The target was the head fiber protein.

Target sequence: MASKNGMFMHKGKPASIKEGLWWEEHCIRRQGGYDLDISNLPASFRWLPKGAVLAFNTENGMAMVVKTAKVYEAAEAGATTLKIEANDLIAVGDVIGGATISAISTEDGVSTLTVSTLEAAVEQGAVIADANAKGIILGLAYETTDLQDNDYPQVTPTLQAFEIEENTLPYPVNDDIKAGLGALHQFKIK

Starting minibinder: DSDFRMSQVELLDLIWEMAGRDADRMLRVRDALVERAGYKPKGPLEEYSREEVIRFLRVVIEVLNQ

Folding the sequences together gives this model.
């Protein structure tokens, strides 16, 4: 048994990880856990934080991260440049807000994306998402998960959560995502 | 009569138990509550009226007996 040294080799979770807050006493998790499909995550992505949005499929037991980003300044339909608040989910090749990202340049917390032509204007502060936001069943990651050296990590999405503090979520959400989380997820009114 | 007034959290906890703690059943009930009974979430300690609770639980029973 080599457990004593192996237990202490793993680095702990960085204190900087933003974790969503909600009323834990009455939170209900989807039992059994889901295998996380990491294929949409950047290769360097290590910590999936509590409160990340998950789309999951009860038929195959798989979950995938819903990618979101907040628009930094307005952009018109037809634009090929889009600025977002920097976000560790977003990578070249992603389709976010219906536009395919071909290049990313980040400076001072703002990412300038080169995109396929925008089909519709976006407002400053709008939250855009990938296609996973339209998943039939959405939940929030119940706990922060270390993905290092784990090609098939297990995640547990919420079924029910009360008093969700939107400003504490690690990634932004929009009305479509709130609708997809559904009536068992109540966002704190402030 | 006040026995049928319930907070949101009490109501949803009861419904969860009625669904046998089965997530798929709970989702079917959630959808039916929204579509058929006019359920709208509120703060977890805010109460639904007796009339609302009766309406909600009638729909829950109908769905779970299907």
């Amino acid at each position: 048994m080599a457990s004593k040294n192996g237990m202490f080799m793993h680095k702990g979770k960085p204190a900087s990880i933003k974790e969503g807050l909600w009323w834990e006493e009455h939170c209900i998790r989807r039992q059994g856990g889901y295998d996380l499909d990491i294929s949409n995550l950047p290769a360097s992505f290590r910590w999936l934080p509590k409160g990340a949005v998950l789309a999951f499929n009860t038929e195959n037991g798989m979950a995938m991260v819903v990618k979101t980003a907040k628009v930094y300044e307005a952009a018109e339909a037809g634009a090929t440049t889009l600025k977002i608040e920097a976000n560790d989910l977003i990578a070249v090749g992603d389709v976010i807000g219906g536009a395919t990202i071909s290049a990313i340049s980040t400076e001072d917390g703002v990412s300038t994306l080169t995109v396929s032509t925008l089909e519709a204007a976006v407002e400053q502060g709008a939250v855009i998402a990938d296609a996973n936001a339209k998943g039939i069943i959405l939940g929030l990651a119940y706990e922060t998960t270390d993905l290092q050296d784990n090609d098939y990590p297990q995640v547990t999405p919420t079924l029910q959560a009360f008093e969700i503090e939107e400003n504490t979520l690690p990634y932004p959400v929009n009305d479509d995502i709130k609708a997809g989380l559904g009536a068992l997820h109540q966002f704190k009114i402030k | 009569d006040s026995d049928f007034r319930m907070s949101q959290v009490e109501l949803l906890d009861l419904i969860w138990e009625m669904a046998g703690r089965d997530a798929d059943r709970m989702l079917r009930v959630r959808d039916a509550l929204v579509e058929r009974a006019g359920y709208k979430p509120k703060g977890p300690l805010e109460e639904y009226s007796r009339e609302e609770v009766i309406r909600f639980l009638r729909v829950v029973i109908e769905v779970l007996n299907q």

All structures and outcomes here are model predictions, and none was checked by experiment.

The first candidate was Y39H, at a binder loop tyrosine that rested against target A183. Computed binding went down, and the baseline stayed as it was. The complex could not be modelled reliably, so the idea that the smaller, more polar histidine covered A183 less well is only a guess.

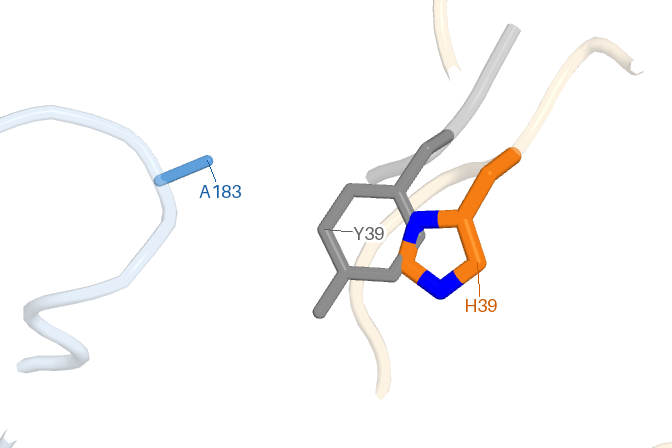
Y39H beside target A183, with the old side chain in gray, the new one in orange and target residues in blue. The close-ups each come from a single predicted structure, whose polar contacts are dashed; the discussion ignores those that don't recur across predictions.

P44K and L45I changed neighboring binder loop residues: the proline lay against target W23, F162 and E163, and the leucine against W23. The pair ranked lower and was dropped. No trustworthy binding mode emerged. Losing proline's rigidity or reshaping the side chain next to W23 could each have mattered.

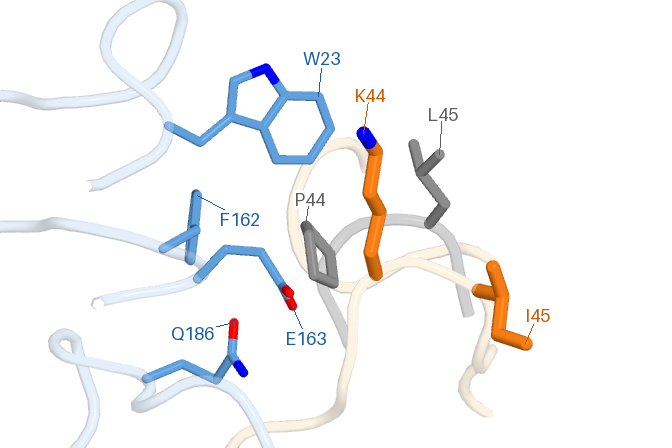
P44K and L45I with target W23, F162, E163 and Q186.

Y39L put an aliphatic side chain in place of the binder tyrosine touching target A183. Predicted affinity fell, and again the binder's placement was uncertain. With both histidine and leucine faring worse, the position seemed to need something tyrosine supplied, perhaps its reach or its hydroxyl.

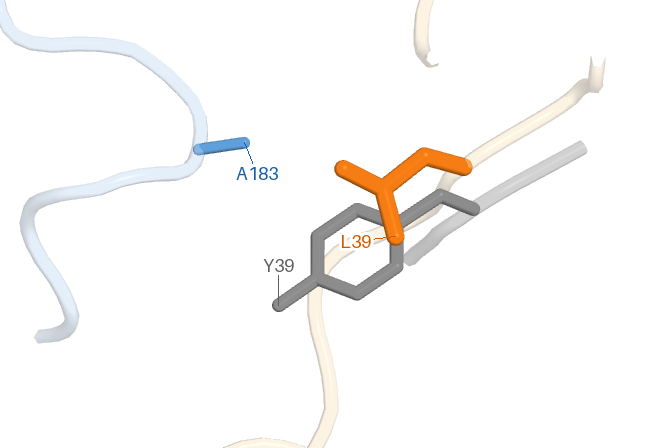
Y39L next to target A183.

The next candidate combined Q8L, in the binder's first helix against target F162, with P41L, in the loop against target A183. Computed binding went up, and this became the baseline. L8 still met F162, while L41 touched Q186 as well as A183. Binder Y39 gained a hydrogen bond to the backbone of target A183, and binder W16 gained one to target Q160, although binder L12 and M26 lost contact with target Q160 and L159, respectively. Leucine plausibly suited the phenyl ring better than glutamine and reached further than proline, but the two effects could not be separated.

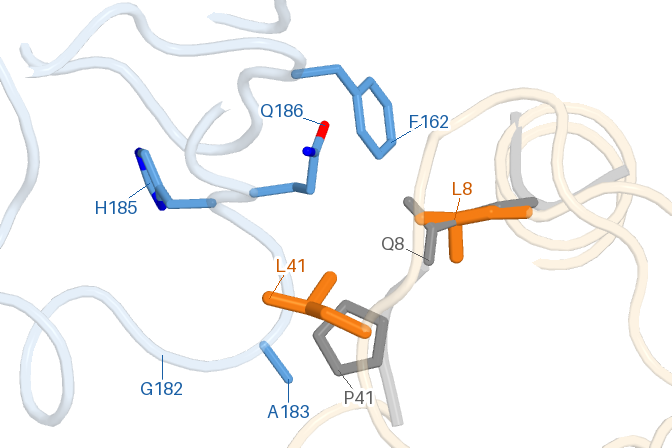
Q8L and P41L with target F162, G182, A183, H185 and Q186.

W16Y and G43P came together. The binder's first-helix tryptophan contacted target I28 and L159 and hydrogen-bonded to Q160, while its loop glycine only grazed target Q186. Predicted affinity rose, so both were carried forward. Y16 kept the hydrophobic contacts without the hydrogen bond, and P43 reached target I189. Binder L12 regained target Q160, and binder A23 and M26 now met target L159. Proline may have stiffened the loop while adding nonpolar contact, though this candidate did not isolate its contribution.

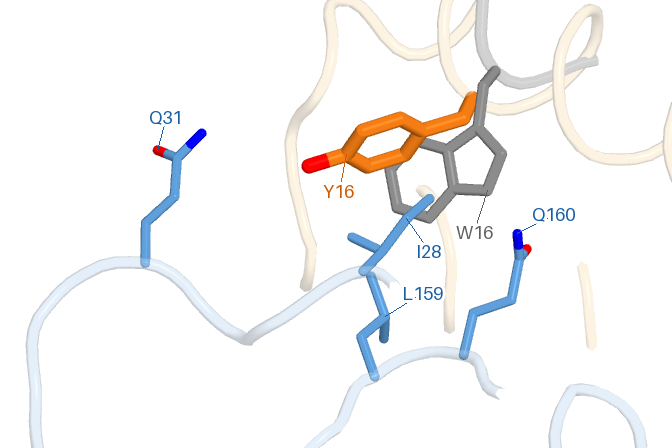
W16Y with target I28, Q31, L159 and Q160.

R30S shortened an arginine in the binder's second helix that lay against target A183 and L184. It ranked higher and joined the baseline. The serine touched only L184, so added contact did not explain the gain. A long, charged side chain may have been costly to confine against this nonpolar patch.

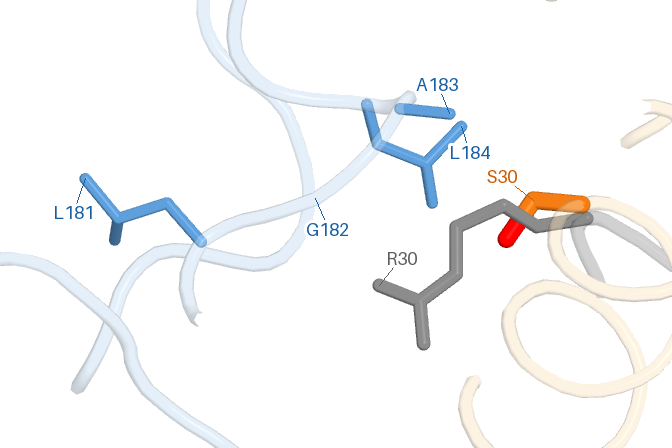
Binder substitution R30S with target L181, G182, A183 and L184.

V9I and A23I enlarged two binder residues, the valine against target H26 and F162 and the alanine against target R30 and L159. Computed binding went down sharply, and neither was kept. Both isoleucines retained those partners, I9 added target W23, and binder L8 reached target Q186. However, the salt bridge from binder D24 to target R30 disappeared, as did binder M26's contact with target L159. The extra bulk may have shifted the second helix.

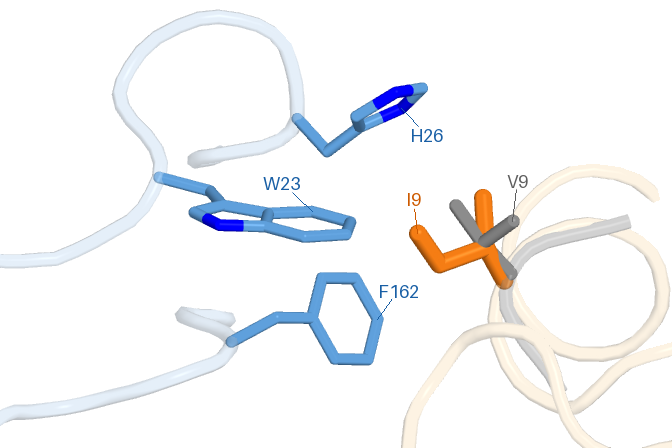
V9I with target W23, H26 and F162.

L12N was paired with M26F. The binder's L12 sat against target Q160, F162 and L184, and its M26 against target L159 and L184. Predicted affinity fell steeply, leaving the baseline unchanged. N12 made only a hydrogen bond to Q160, and F26 lay against I28 and L159, so both had left L184. Binder S30 lost it too, and the D24 salt bridge broke. New contacts from binder L41 to target L184 and from the binder K42 backbone to target Q186 apparently could not make up for the lost hydrophobic packing.

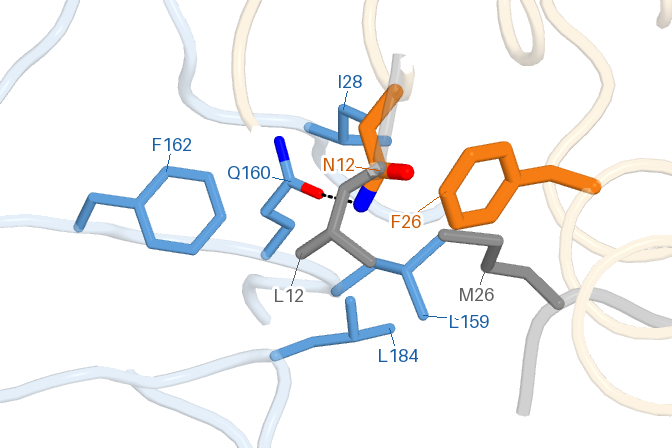
L12N and M26F with target I28, L159, Q160, F162 and L184.

Another candidate carried V9F, where the binder touched target H26 and F162, and P44L, where it touched target W23, F162 and E163. It ranked far lower and was discarded. Both new residues kept the old partners, but binder L45 came off target W23 and binder A23 off target R30. Crowding by phenylalanine or a looser loop without proline could have been responsible.

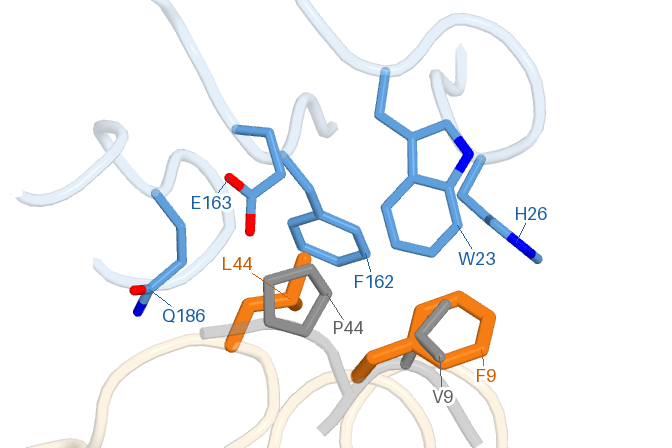
V9F and P44L with target W23, H26, F162, E163 and Q186.

L12Y, on its own, replaced the binder leucine nestled among target Q160, F162 and L184. Computed binding went down, so leucine stayed. The tyrosine kept those neighbors and hydrogen-bonded to the backbone of target A183, but binder Y39 lost its own bond to that backbone, and binder A23 lost target R30. The larger ring probably disturbed its surroundings, trading one hydrogen bond for another.

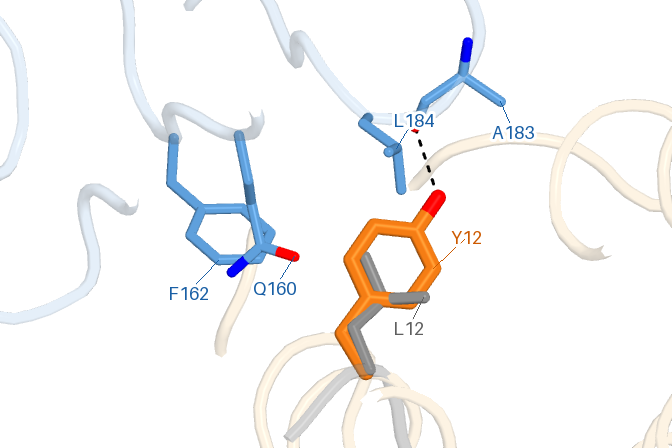
L12Y with target Q160, F162, A183 and L184.

With L41F, an aromatic ring replaced the binder loop leucine that met target A183 and Q186. Predicted affinity fell a long way, and the substitution was dropped. Phenylalanine touched the same residues, yet binder Y39's hydrogen bond to the A183 backbone was gone. The rigid ring may have nudged the loop out of position.

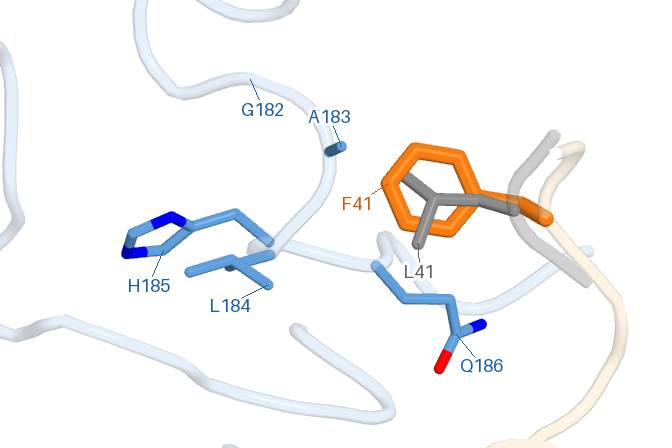
L41F with target G182, A183, L184, H185 and Q186.

D24N and L27M altered the binder's second helix, where the aspartate formed the salt bridge with target R30 and the leucine contacted target I137 and L159. The candidate ranked about level with the baseline, which was retained. N24 merely brushed target R30 and T58, and M27 kept only L159. This suggested that the salt bridge and the I137 contact were dispensable, perhaps because an exposed ion pair gains little in water, although the substitutions could have offset each other.

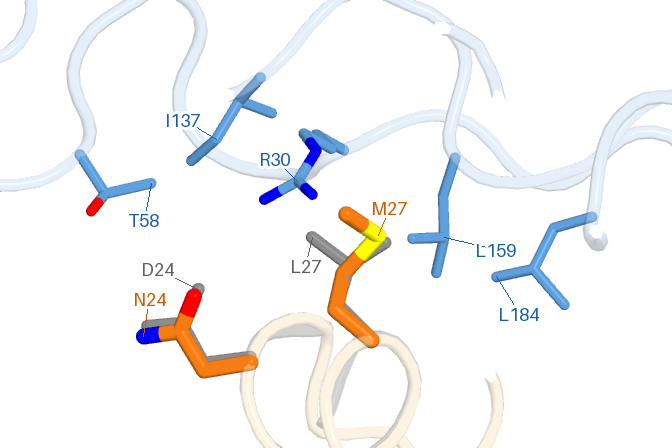
D24N and L27M with target R30, T58, I137, L159 and L184.

A23R and P43Y were tried together, replacing the binder alanine against target R30 and L159 and the binder proline against target I189. Computed binding went down heavily, and both were set aside. The model gave no dependable arrangement to inspect. Arginine could have crowded or repelled target R30, and tyrosine could have changed the loop's shape.

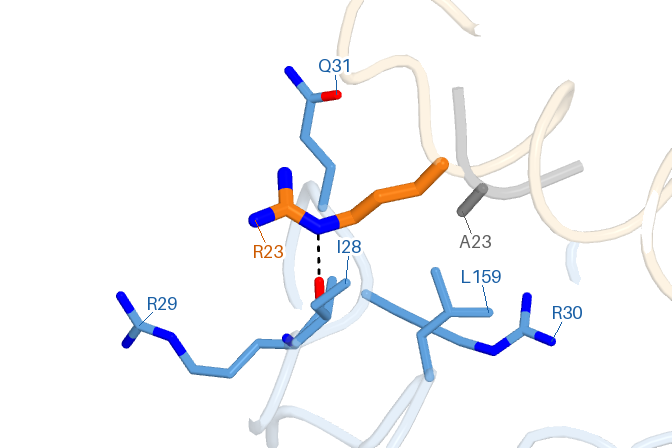
A23R with target I28, R29, R30, Q31 and L159.

L12F returned to the binder leucine contacting target Q160, F162 and L184. This candidate ranked much lower and was not adopted. The ring kept those contacts and binder V9 gained target W23, but binder A23 and D24 lost their interactions with target R30, and Y39 lost its hydrogen bond. An aromatic ring seemed to fit poorly here, with tyrosine's own hydrogen bond perhaps explaining its milder penalty.

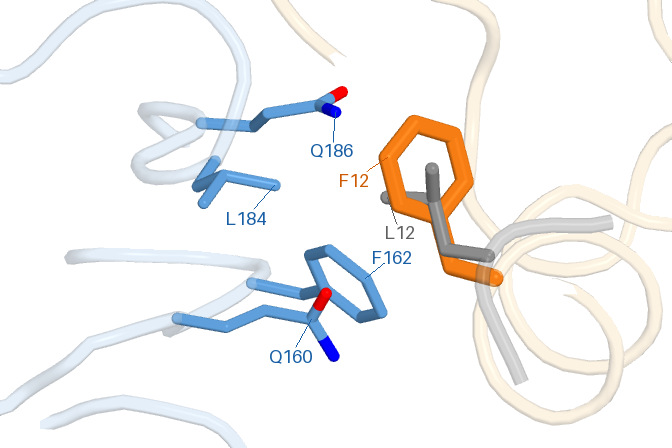
L12F with target Q160, F162, L184 and Q186.

Y16W restored the binder's original tryptophan where tyrosine lay against target I28 and L159. Predicted affinity was essentially unchanged, and tyrosine remained. Tryptophan covered the same residues, while binder A23 slipped off target R30. Either ring appeared adequate, hinting that the earlier gain from W16Y with G43P owed more to the proline.

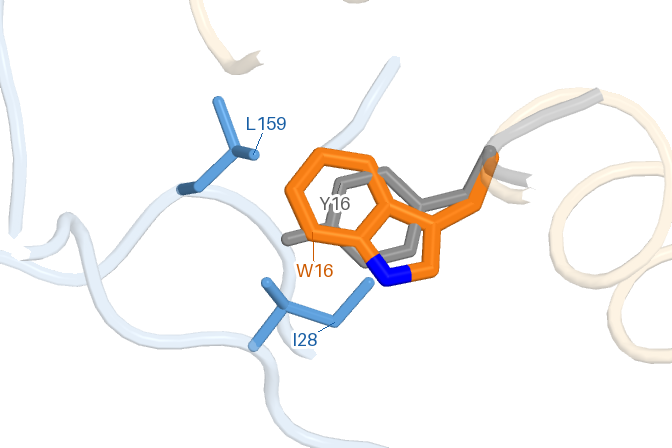
Y16W with target I28 and L159.

K42H and P43E changed the binder loop where lysine skimmed target Q186 and proline rested on target I189. Computed binding went down substantially, and the baseline stood. H42 still made only marginal contact with Q186, while E43 lost I189 and sat close to target E163. Binder Y39's hydrogen bond also vanished. Repulsion between the glutamates and the loss of proline's constraint were plausible causes, though a role for histidine could not be excluded.

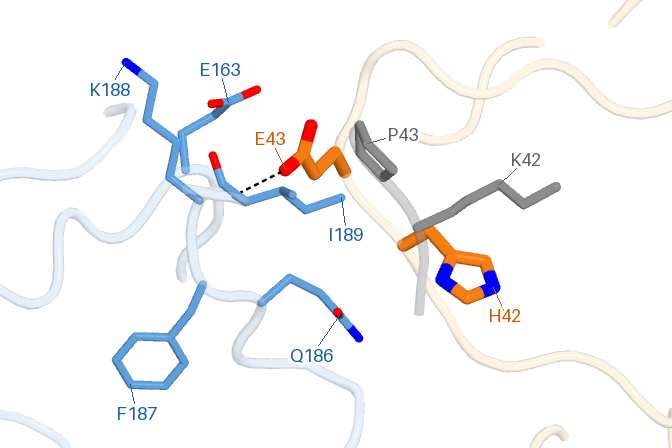
K42H and P43E with target E163, Q186, F187, K188 and I189.

The best design overall carried Q8L, W16Y, R30S, P41L and G43P. It ranked far higher than the starting design, and its interface was predicted with confidence.

Final sequence: DSDFRMSLVELLDLIYEMAGRDADRMLRVSDALVERAGYKLKPPLEEYSREEVIRFLRVVIEVLNQ

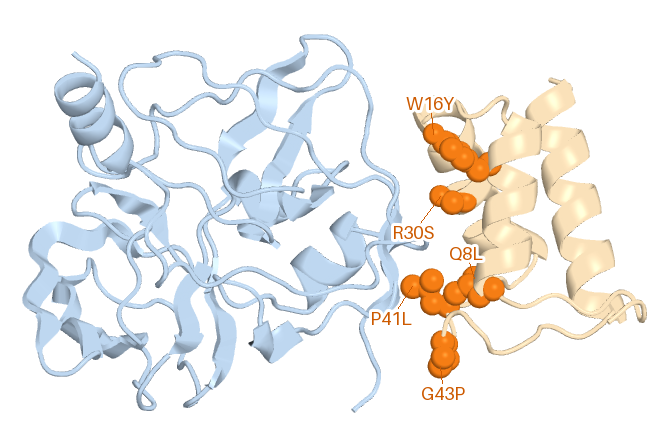
The final complex, with the target in pale blue, the binder in pale orange and side chains that differ from the start as orange spheres.

For this target, the predictions favored modestly sized hydrophobic side chains over target F162, L159 and L184. In the binder's first helix that meant L8, V9 and especially L12, with tyrosine or tryptophan at 16 to cover target I28 and L159. In the second helix, the best design had a small A23, M26 and L27 against target L159, and serine rather than arginine at 30, beside target L184. Binder D24's salt bridge looked optional.

In the binder loop, the predictions favored Y39 hydrogen-bonded to the backbone of target A183, L41 against target A183 and Q186, P43 against target I189, and P44 and L45 against target W23. They disfavored aromatic rings at binder positions 12 and 41, and histidine or leucine at 39. On the weaker evidence of paired substitutions, they also argued against extra bulk at 9 or 23, asparagine at 12, phenylalanine at 26, replacing the prolines at 43 and 44, and placing a negative charge near target E163.